# Reading an Antibody Interface Around One Exposed Phenylalanine

## The target's helix-and-loop face

A phenylalanine sits at the heart of this site, a broad aromatic surface for an antibody to cover. It belongs to a STAS/SEC14 domain-containing protein from the Bacteroidota/Chlorobiota group, and the binder is an antibody Fv, a heavy-chain and a light-chain variable domain.

Target sequence: MKYRINFQISGDFLKVELSGNYPLDKFKEISGDIDKVIDENGISKVLVDLRSFEGRFGVFDGITHIENFREESKLLQFAILDMPMNKEKNDFFENASFNRGYKVLFFYSEIEAKKWLGVENAGEFERVLEKEY

Starting antibody: VH: DVQLQESGPSLVKPSQTLSLTCSVTGDSITRGFWSWIRKFPGNRLEYMGYVLRDGSPVYNPSLKSRISITRDTSKNQYYLDLNSVTTEDTATYYCANNREGYWGQGTLVTVSA VL: DIVLTQSPATLSVTPGNSVSLSCRASQSVDYYLHWYQQKSHESPRLLIKAASELLSGIPSRFSGSGSGTDFTLSINSVETEDFGMYFCQQDDSLPLTFGGGTKLEIK

A model of the two together, with the target as the first chain:
């Protein structure tokens, strides 16, 4: 199955939209692509929109992913936008992230996510990258 | 190369605490997810909980008020404490890194007056 | 909790014939569905991870398929060493759960 990733930037704010189906072996590549855009554009606030994405981490893969976050990511805010059916697992990942010093929260409303990031009044997005897999 | 061995009492009285030790050789318990799983009479398996690589425990909510999983990295051991047992806790208890396919041979614990 | 329902509960087969074992999840677990074998007096042995990834050292007559809620373990040309219990297990969501098992026995 294929998936698509869109990057939209406004100042130090990055919106990442994932759509399609999650291939089990692509999380490192997706994470690397996001990190590259963050570094190249001086991003400090990230919204990752998973609402159109079919794949999700299982419990062990999610914890392993959090354990491999780079130290630099502790300076960033990550808002993850998801569907309410995933709340219980997302609460577990949220706690695991905060216990390790990362600012990661899950949201089920884009308005609330943007409010937490402090970007509800962000200007026009410039499309930076659309990648299909 | 990786071996797990359960140890502890085979008989525990109701209302007491069931305490088991898993001794691990061939790998460090700081490298992976180390779990306790039990098999009831009638072949039902239950995932009790596990310890994360940083030592933080994750428990099955059905056991959360009664279970404690801890570790001692200097001995390369991790532990199960299950409080206030009843005869319904009679089972074969396994320690495992089941994600990697490593299991102990299991120890039968009977809860009986 | 995600309930994994395995069918049939018991499957009788003559060695040399092929069989399929079913595991159905009460909600999607994507590919986070794993298959174990447990023979009498032995610990569970992981056969297949992530629905279809056969572990090293497991005979090629074993295969897994499916995703989401419907999963199948297939054994082509069953051998006498294959008799025992088979369990599916999910690690998509907490709590981690096992299916009720299928007993594979000689016909």
């Amino acid at each position: 199955m294929k998936y698509r990733i869109n990057f939209q930037i406004s100042g130090d704010f990055l919106k990442v939209e994932l759509s399609g189906n999650y291939p089990l072996d692509k999380f490192k590549e997706i994470s690397g692509d996001i990190d590259k855009v963050i570094d190249e554009n001086g991003i400090s606030k990230v919204l990752v929109d998973l609402r159109s994405f079919e794949g999700r981490f299982g419990v062990f893969d999610g914890i392993t992913h959090i354990e491999n976050f780079r130290e630099e990511s502790k300076l960033l805010q990550f808002a993850i936008l998801d569907m309410p059916m995933n709340k219980e697992k997302n609460d577990f990942f949220e706690n695991a992230s905060f216990n390790r010093g990362y600012k990661v929260l899950f949201f089920y409303s884009e308005i609330e996510a943007k409010k937490w990031l402090g970007v509800e009044n962000a200007g026009e997005f410039e499309r930076v990258l659309e990648k299909e897999y | 190369d990786v071996q797990l061995q359960e140890s502890g009492p085979s008989l525990v009285k109701p209302s007491q605490t069931l305490s088991l030790t898993c001794s691990v050789t061939g790998d460090s318990i700081t490298r992976g997810f180390w779990s306790w799983i039990r098999k009831f009479p009638g072949n039902r398996l239950e995932y009790m909980g596990y310890v994360l690589r940083d030592g933080s425990p994750v428990y099955n909510p059905s056991l959360k008020s009664r279970i404690s999983i801890t570790r001692d990295t200097s001995k390369n051991q991790y532990y199960l404490d299950l409080n206030s047992v009843t005869t319904e806790d009679t089972a074969t208890y396994y320690c495992a890194n089941n994600r990697e396919g490593y299991w102990g041979q299991g120890t039968l614990v009977t809860v009986s007056a | 909790d995600i309930v994994l329902t395995q069918s049939p509960a018991t499957l009788s087969v003559t060695p040399g014939n092929s069989v399929s074992l079913s595991c159905r999840a009460s909600q999607s677990v994507d590919y986070y569905l794993h298959w174990y074998q447990q023979k009498s007096h032995e610990s569970p042995r992981l056969l297949i991870k992530a629905a279809s990834e056969l572990l090293s050292g497991i005979p090629s007559r074993f295969s897994g398929s499916g995703s989401g809620t419907d999963f199948t373990l297939s054994i082509n040309s069953v051998e006498t060493e294959d008799f025992g219990m088979y369990f599916c297990q999910q690690d998509d969501s907490l709590p981690l759960t096992f299916g009720g098992g299928t007993k594979l026995e000689i016909k």

Numbering runs sequentially along each chain. The phenylalanine is target Phe60. Near it lie greasy Val59, Ile63 and Phe92, the charged residues Asp61, Glu67, Lys89 and Arg100, and a loop from Gly55 to Gly58. All structures and outcomes here are computed; nobody has made these antibodies or measured their binding.

Each mutant is compared with the running best, the strongest design found so far, which at first is the starting antibody.

## Heavy-chain CDR-H3, position 99

Q: Heavy-chain Arg99 sits in CDR-H3. What does p.Arg99Gln do?

A: Heavy-chain p.Arg99Gln is predicted to strengthen binding, and it becomes the running best. The arginine packs on target Phe60 and forms a salt bridge with Asp61. The glutamine gives up that charge pair but still packs on Phe60, while its side chain hydrogen-bonds to the Phe60 backbone and to Thr64. Nearby, the heavy-chain Gly32 backbone gains a hydrogen bond to Glu67. A neutral, polar side chain probably suits this spot because it can hydrogen-bond while lying against the ring.

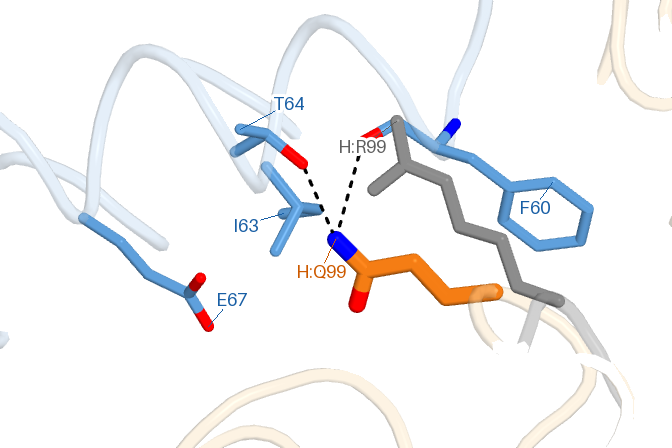
Heavy-chain p.Arg99Gln with target Phe60, Ile63, Thr64 and Glu67; the old side chain is gray, the new one orange and the target's residues blue, with the old binder laid onto the new pose. In every panel, a dashed line is a polar contact in that particular model; a bond that most other predictions lack is treated as absent in the text.

## Light-chain CDR-L3, position 94

Q: Light-chain Leu94 is in CDR-L3. How does its isomer fare, in p.Leu94Ile?

A: The light-chain p.Leu94Ile mutant underperforms in silico by a large margin, so the running best stays. Both side chains pack on target Val59 and Phe92, so the local contacts do not explain the size of the drop. Elsewhere, the heavy-chain Gly32 hydrogen bond to Glu67 disappears, yet heavy-chain Asp54 gains a salt bridge with Arg100.

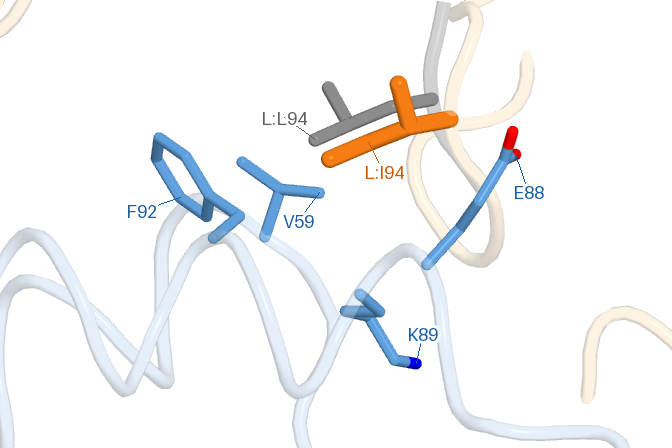
Light-chain p.Leu94Ile with target Val59, Glu88, Lys89 and Phe92.

Q: What if the same leucine becomes a proline, p.Leu94Pro?

A: Predicted binding is stronger with light-chain p.Leu94Pro, which is carried forward as the running best. Proline keeps the packing on Val59 and Phe92 and adds contact with the target's Lys89. The whole pose also shifts: heavy-chain Tyr50 now packs on Phe60 and heavy-chain Arg53 hydrogen-bonds to Thr64, while the Gly32 bond to Glu67 is lost. The gain may owe as much to this resettling as to the proline's own contacts.

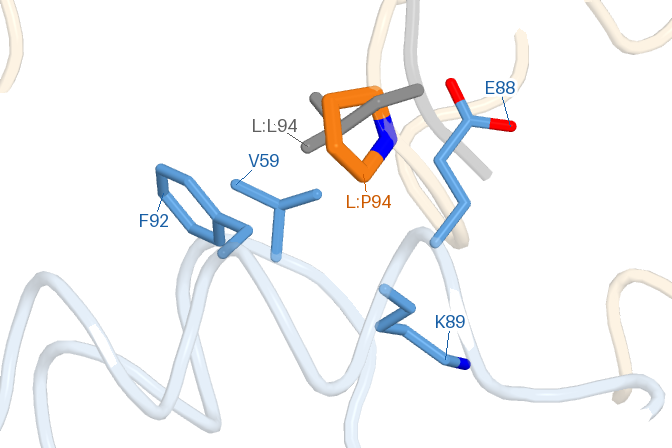
Light-chain p.Leu94Pro with target Val59, Glu88, Lys89 and Phe92.

## Heavy-chain CDR-H3, positions 98 and 100

Q: Heavy-chain Asn98 is next to the glutamine at 99. What follows from p.Asn98Val?

A: Heavy-chain p.Asn98Val is predicted to leave binding about level, and it is not adopted. Asparagine packs on target Phe60, whereas valine makes no lasting contact with the target. The asparagine's contact therefore seems to contribute little.

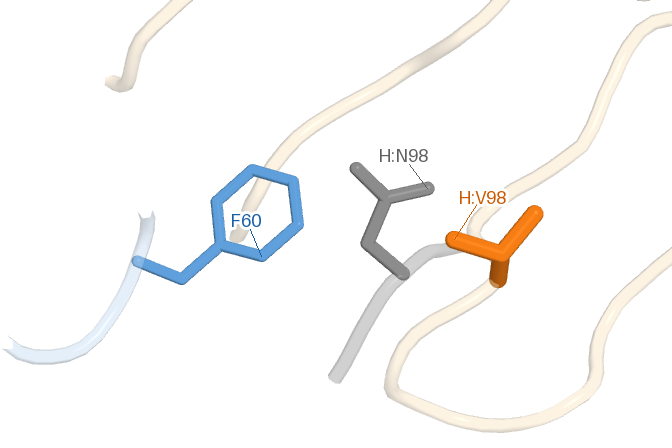
Heavy-chain p.Asn98Val with target Phe60.

Q: Heavy-chain Glu100 is also in CDR-H3. Does shortening it, in p.Glu100Asp, matter?

A: Affinity is expected to stay much the same with heavy-chain p.Glu100Asp, and the running best is unchanged. Neither acid makes a steady contact with the target, and the negative charge is kept, so little change is unsurprising.

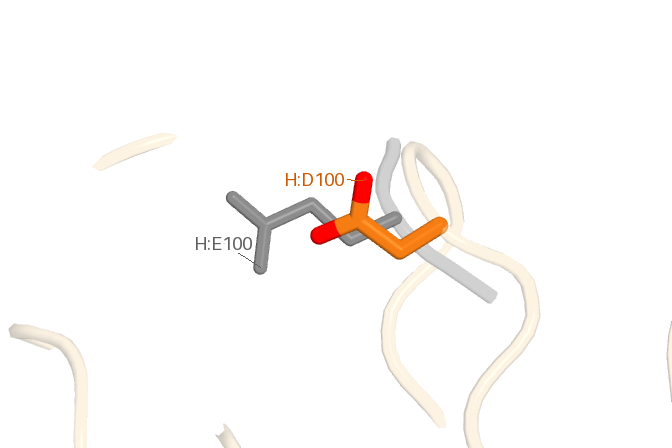
Heavy-chain p.Glu100Asp, with no target residue close enough to be drawn.

## Heavy-chain CDR-H1, position 33

Q: Heavy-chain Phe33 is in CDR-H1. Can an aliphatic side chain stand in for its ring, in p.Phe33Leu?

A: Heavy-chain p.Phe33Leu is predicted to weaken binding severely, and it is set aside. Both residues pack on target Phe60 and Ile63, but the surroundings change. Heavy-chain Tyr50 loses its packing on Phe60, light-chain Tyr32 loses its hydrogen bond to Asp61, and heavy-chain Arg53 comes near the like-charged Arg100. Leucine's lack of an aromatic ring is a plausible cause, since a flat ring can cover Phe60 more fully.

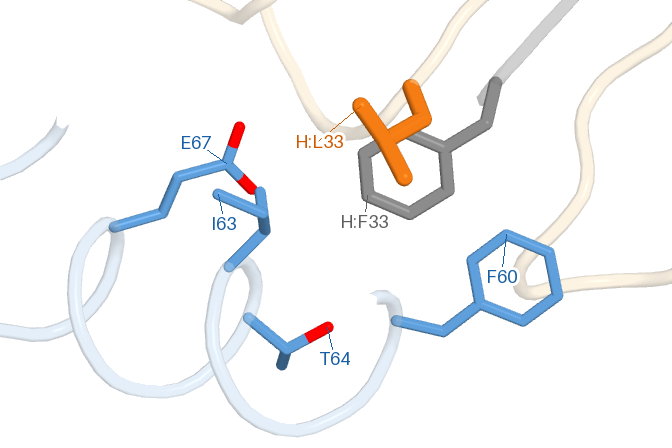
Heavy-chain p.Phe33Leu with target Phe60, Ile63, Thr64 and Glu67.

## Heavy-chain CDR-H2 and the light-chain loops

Q: One mutant carries four substitutions: heavy-chain p.Tyr50Leu and p.Val58Thr in CDR-H2, light-chain p.Asp30Asn in CDR-L1 and light-chain p.Asp91Ile in CDR-L3. How does it compare?

A: Together, these four are predicted to destabilize the complex, and the running best stands. Leu50 only grazes target Phe60, where Tyr50 packs on it. Thr58 still packs on Phe92. Asn30 loses the aspartate's side-chain hydrogen bond to the Arg56 backbone, and Ile91 keeps its packing on Phe60 but loses the backbone-to-backbone hydrogen bond with Val59. Losing an aromatic ring and polar contacts together may explain the decline, but the blame cannot be divided among the four.

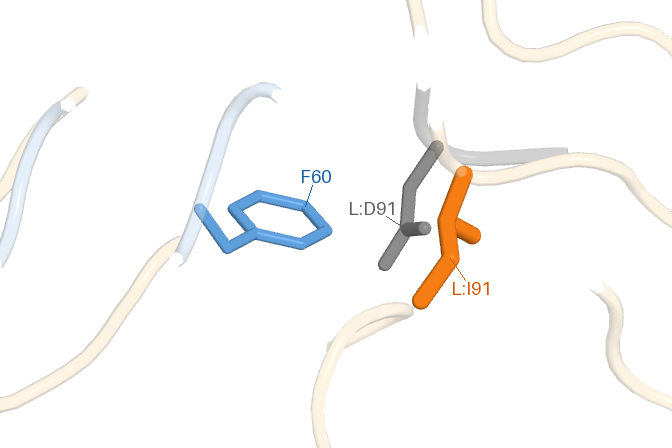
Light-chain p.Asp91Ile with target Phe60.

Q: Another mutant combines heavy-chain p.Tyr50Phe, p.Leu52Ser and p.Pro57Val in CDR-H2 with heavy-chain p.Asn98Thr in CDR-H3. Where does it land?

A: This combination outperforms the running best in silico and replaces it. Phe50 packs on target Val59 and Ile63 as well as Phe60, the only one of these that Tyr50 touches. Ser52 trades Leu52's packing on Ile63 for hydrogen bonds to Glu67 and Arg100, and heavy-chain Ser56 gains one to Arg100. Position 57 touches nothing before or after, and Thr98 makes only slight contact with Phe60. There are costs too, including the Arg53 bond to Thr64 and the light-chain Asp30 bond to the Arg56 backbone. A greasy ring over greasy residues and a small polar group between charged ones both make chemical sense, though no single substitution can claim the gain.

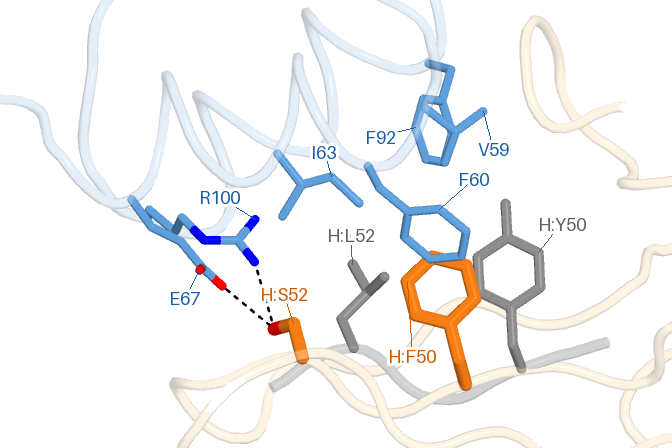
Heavy-chain p.Tyr50Phe and p.Leu52Ser with target Val59, Phe60, Ile63, Glu67, Phe92 and Arg100.

Q: Next come heavy-chain p.Phe50Tyr and p.Arg53Gln in CDR-H2, heavy-chain p.Gln99His in CDR-H3 and light-chain p.Pro94Gln in CDR-L3, all in one mutant. What is the result?

A: The quadruple mutant is expected to reduce affinity, so it is not kept. Tyr50 loses the packing on target Val59, and Gln53 hydrogen-bonds to Glu67 but cannot keep arginine's salt bridge. His99 still packs on Phe60, and Gln94 still packs on Val59 and Phe92. The light-chain Asp92 backbone also loses its hydrogen bond to Lys89. The lost charge pair is one likely contributor, but the substitutions are not separated.

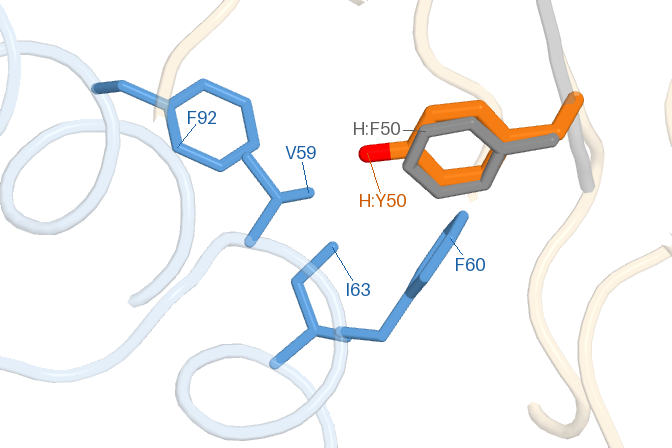
Heavy-chain p.Phe50Tyr with target Val59, Phe60, Ile63 and Phe92.

## Light-chain CDR-L1, position 30

Q: Light-chain Asp30 is in CDR-L1. What happens when p.Asp30Gly removes its side chain?

A: Light-chain p.Asp30Gly is predicted to make no real difference, and the running best remains. In the current pose the aspartate only brushes target Gly55 and Arg56, and glycine has no steady contact. There is little here to lose.

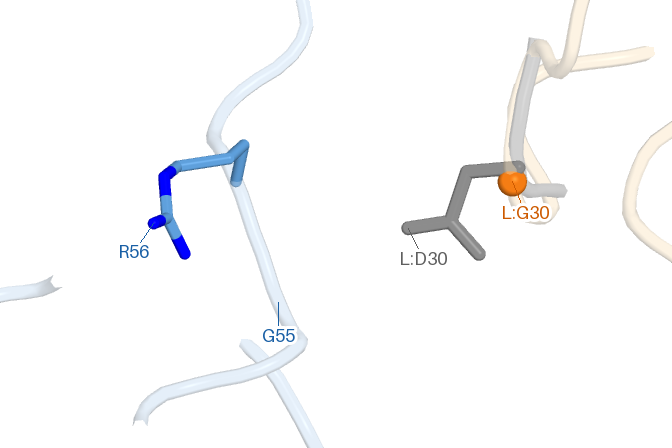
Light-chain p.Asp30Gly with target Gly55 and Arg56.

Q: Does a small polar side chain do more at this position, in p.Asp30Ser?

A: Light-chain p.Asp30Ser also comes out about even in silico, and it is not adopted. Serine makes no steady contact with the target either, which again suggests that this position matters little in this pose.

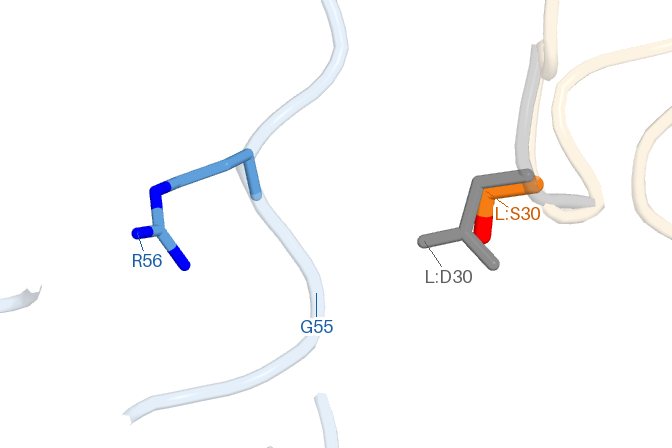
Light-chain p.Asp30Ser with target Gly55 and Arg56.

## The CDR-L3 and CDR-H2 contacts revisited

Q: Light-chain Pro94 faces the target's Val59 and Phe92. Can valine replace it, in p.Pro94Val?

A: Predicted binding is essentially unchanged by light-chain p.Pro94Val, and proline stays. Both side chains pack on Val59 and Phe92, so similar greasy contact may be enough here.

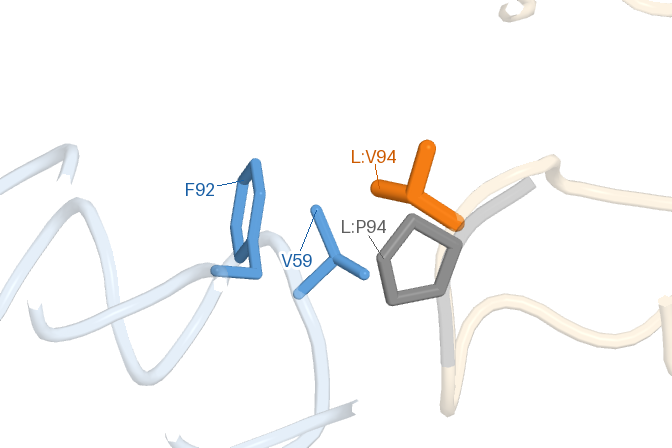
Light-chain p.Pro94Val with target Val59 and Phe92.

Q: Heavy-chain Ser52 lies in CDR-H2. What does the longer polar side chain of p.Ser52Gln bring?

A: Heavy-chain p.Ser52Gln is expected neither to enhance nor to reduce affinity noticeably, so serine stays. Glutamine keeps the hydrogen bond to target Arg100 and adds packing on Ile63, but loses the bond to Glu67. Heavy-chain Arg53 gains a hydrogen bond to Thr64, while Ser56 loses its bond to Arg100. These gains and losses seem to offset each other.

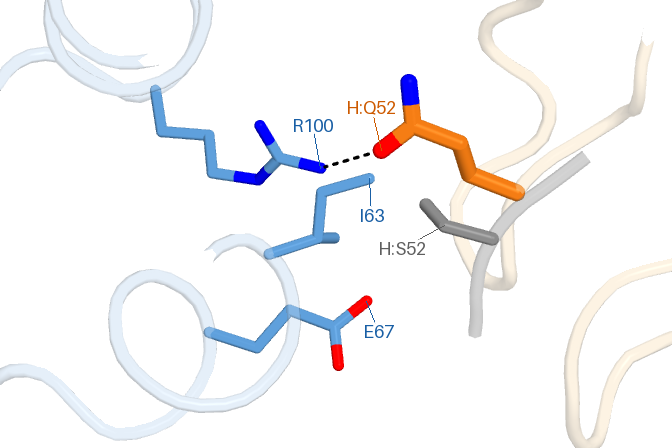
Heavy-chain p.Ser52Gln with target Ile63, Glu67 and Arg100.

Q: And what does a polar side chain do at light-chain position 94, in p.Pro94Asn?

A: Light-chain p.Pro94Asn roughly ties with the running best in silico and does not displace it. Asparagine keeps the packing on target Phe92 but loses that on Val59. The Val59 contact from this position is apparently not essential.

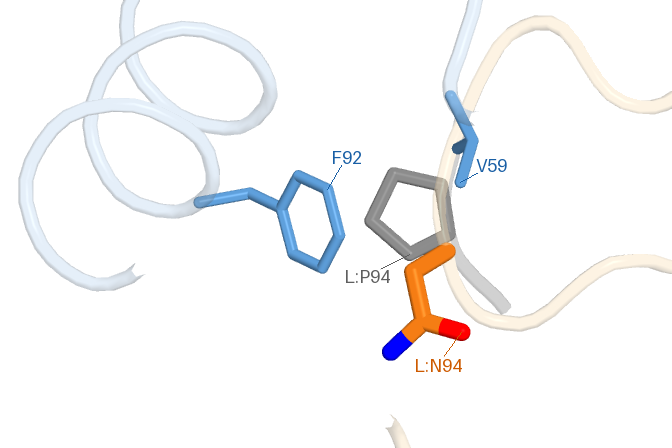
Light-chain p.Pro94Asn with target Val59 and Phe92.

The overall best is therefore the mutant that brings in Phe50, Ser52, Val57 and Thr98 on the heavy chain, on top of heavy-chain Gln99 and light-chain Pro94. It is predicted to bind far more strongly than the starting antibody.

Final antibody: VH: DVQLQESGPSLVKPSQTLSLTCSVTGDSITRGFWSWIRKFPGNRLEYMGFVSRDGSVVYNPSLKSRISITRDTSKNQYYLDLNSVTTEDTATYYCANTQEGYWGQGTLVTVSA VL: DIVLTQSPATLSVTPGNSVSLSCRASQSVDYYLHWYQQKSHESPRLLIKAASELLSGIPSRFSGSGSGTDFTLSINSVETEDFGMYFCQQDDSPPLTFGGGTKLEIK

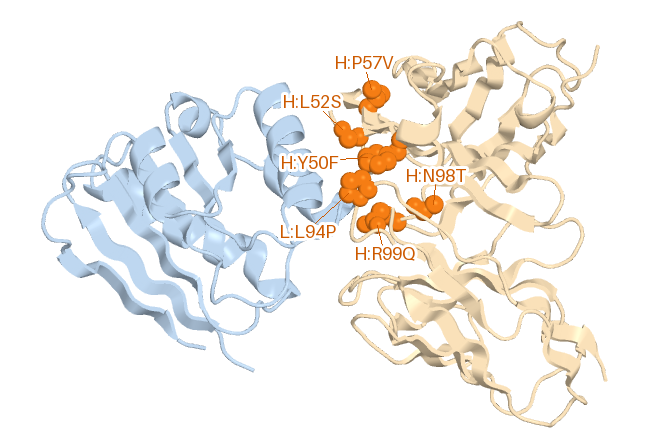
The whole final complex, with the target pale blue, the binder pale orange and the side chains that differ from the start shown as orange spheres.

## What this target wants from a binder

The predictions favor aromatic cover over target Phe60 and Ile63. Heavy-chain Phe33 has the clearest support, since leucine alone costs a great deal there. At heavy-chain 50, phenylalanine looks best, but every test of that position comes with other substitutions. Heavy-chain 99 favors neutral, polar glutamine over arginine; histidine appears only in a weaker group.

Around the greasy center, charges want partners. Heavy-chain Arg53 pairs with Glu67, heavy-chain Asp54 with Arg100 and light-chain Asp92 with Lys89. Keeping them is sensible, although none is tested alone. Heavy-chain 52 accepts serine or glutamine equally well beside Arg100.

Light-chain 94 favors proline over leucine, and later tolerates valine or asparagine. Isoleucine does badly there in an earlier background, for reasons the contacts leave open. Light-chain 30 and heavy-chain 98 and 100 tolerate the single changes tried, so they offer freedom more than affinity. The main things to avoid are trading the ring at heavy-chain 33 for an aliphatic side chain and giving up several aromatic or charged contacts at once.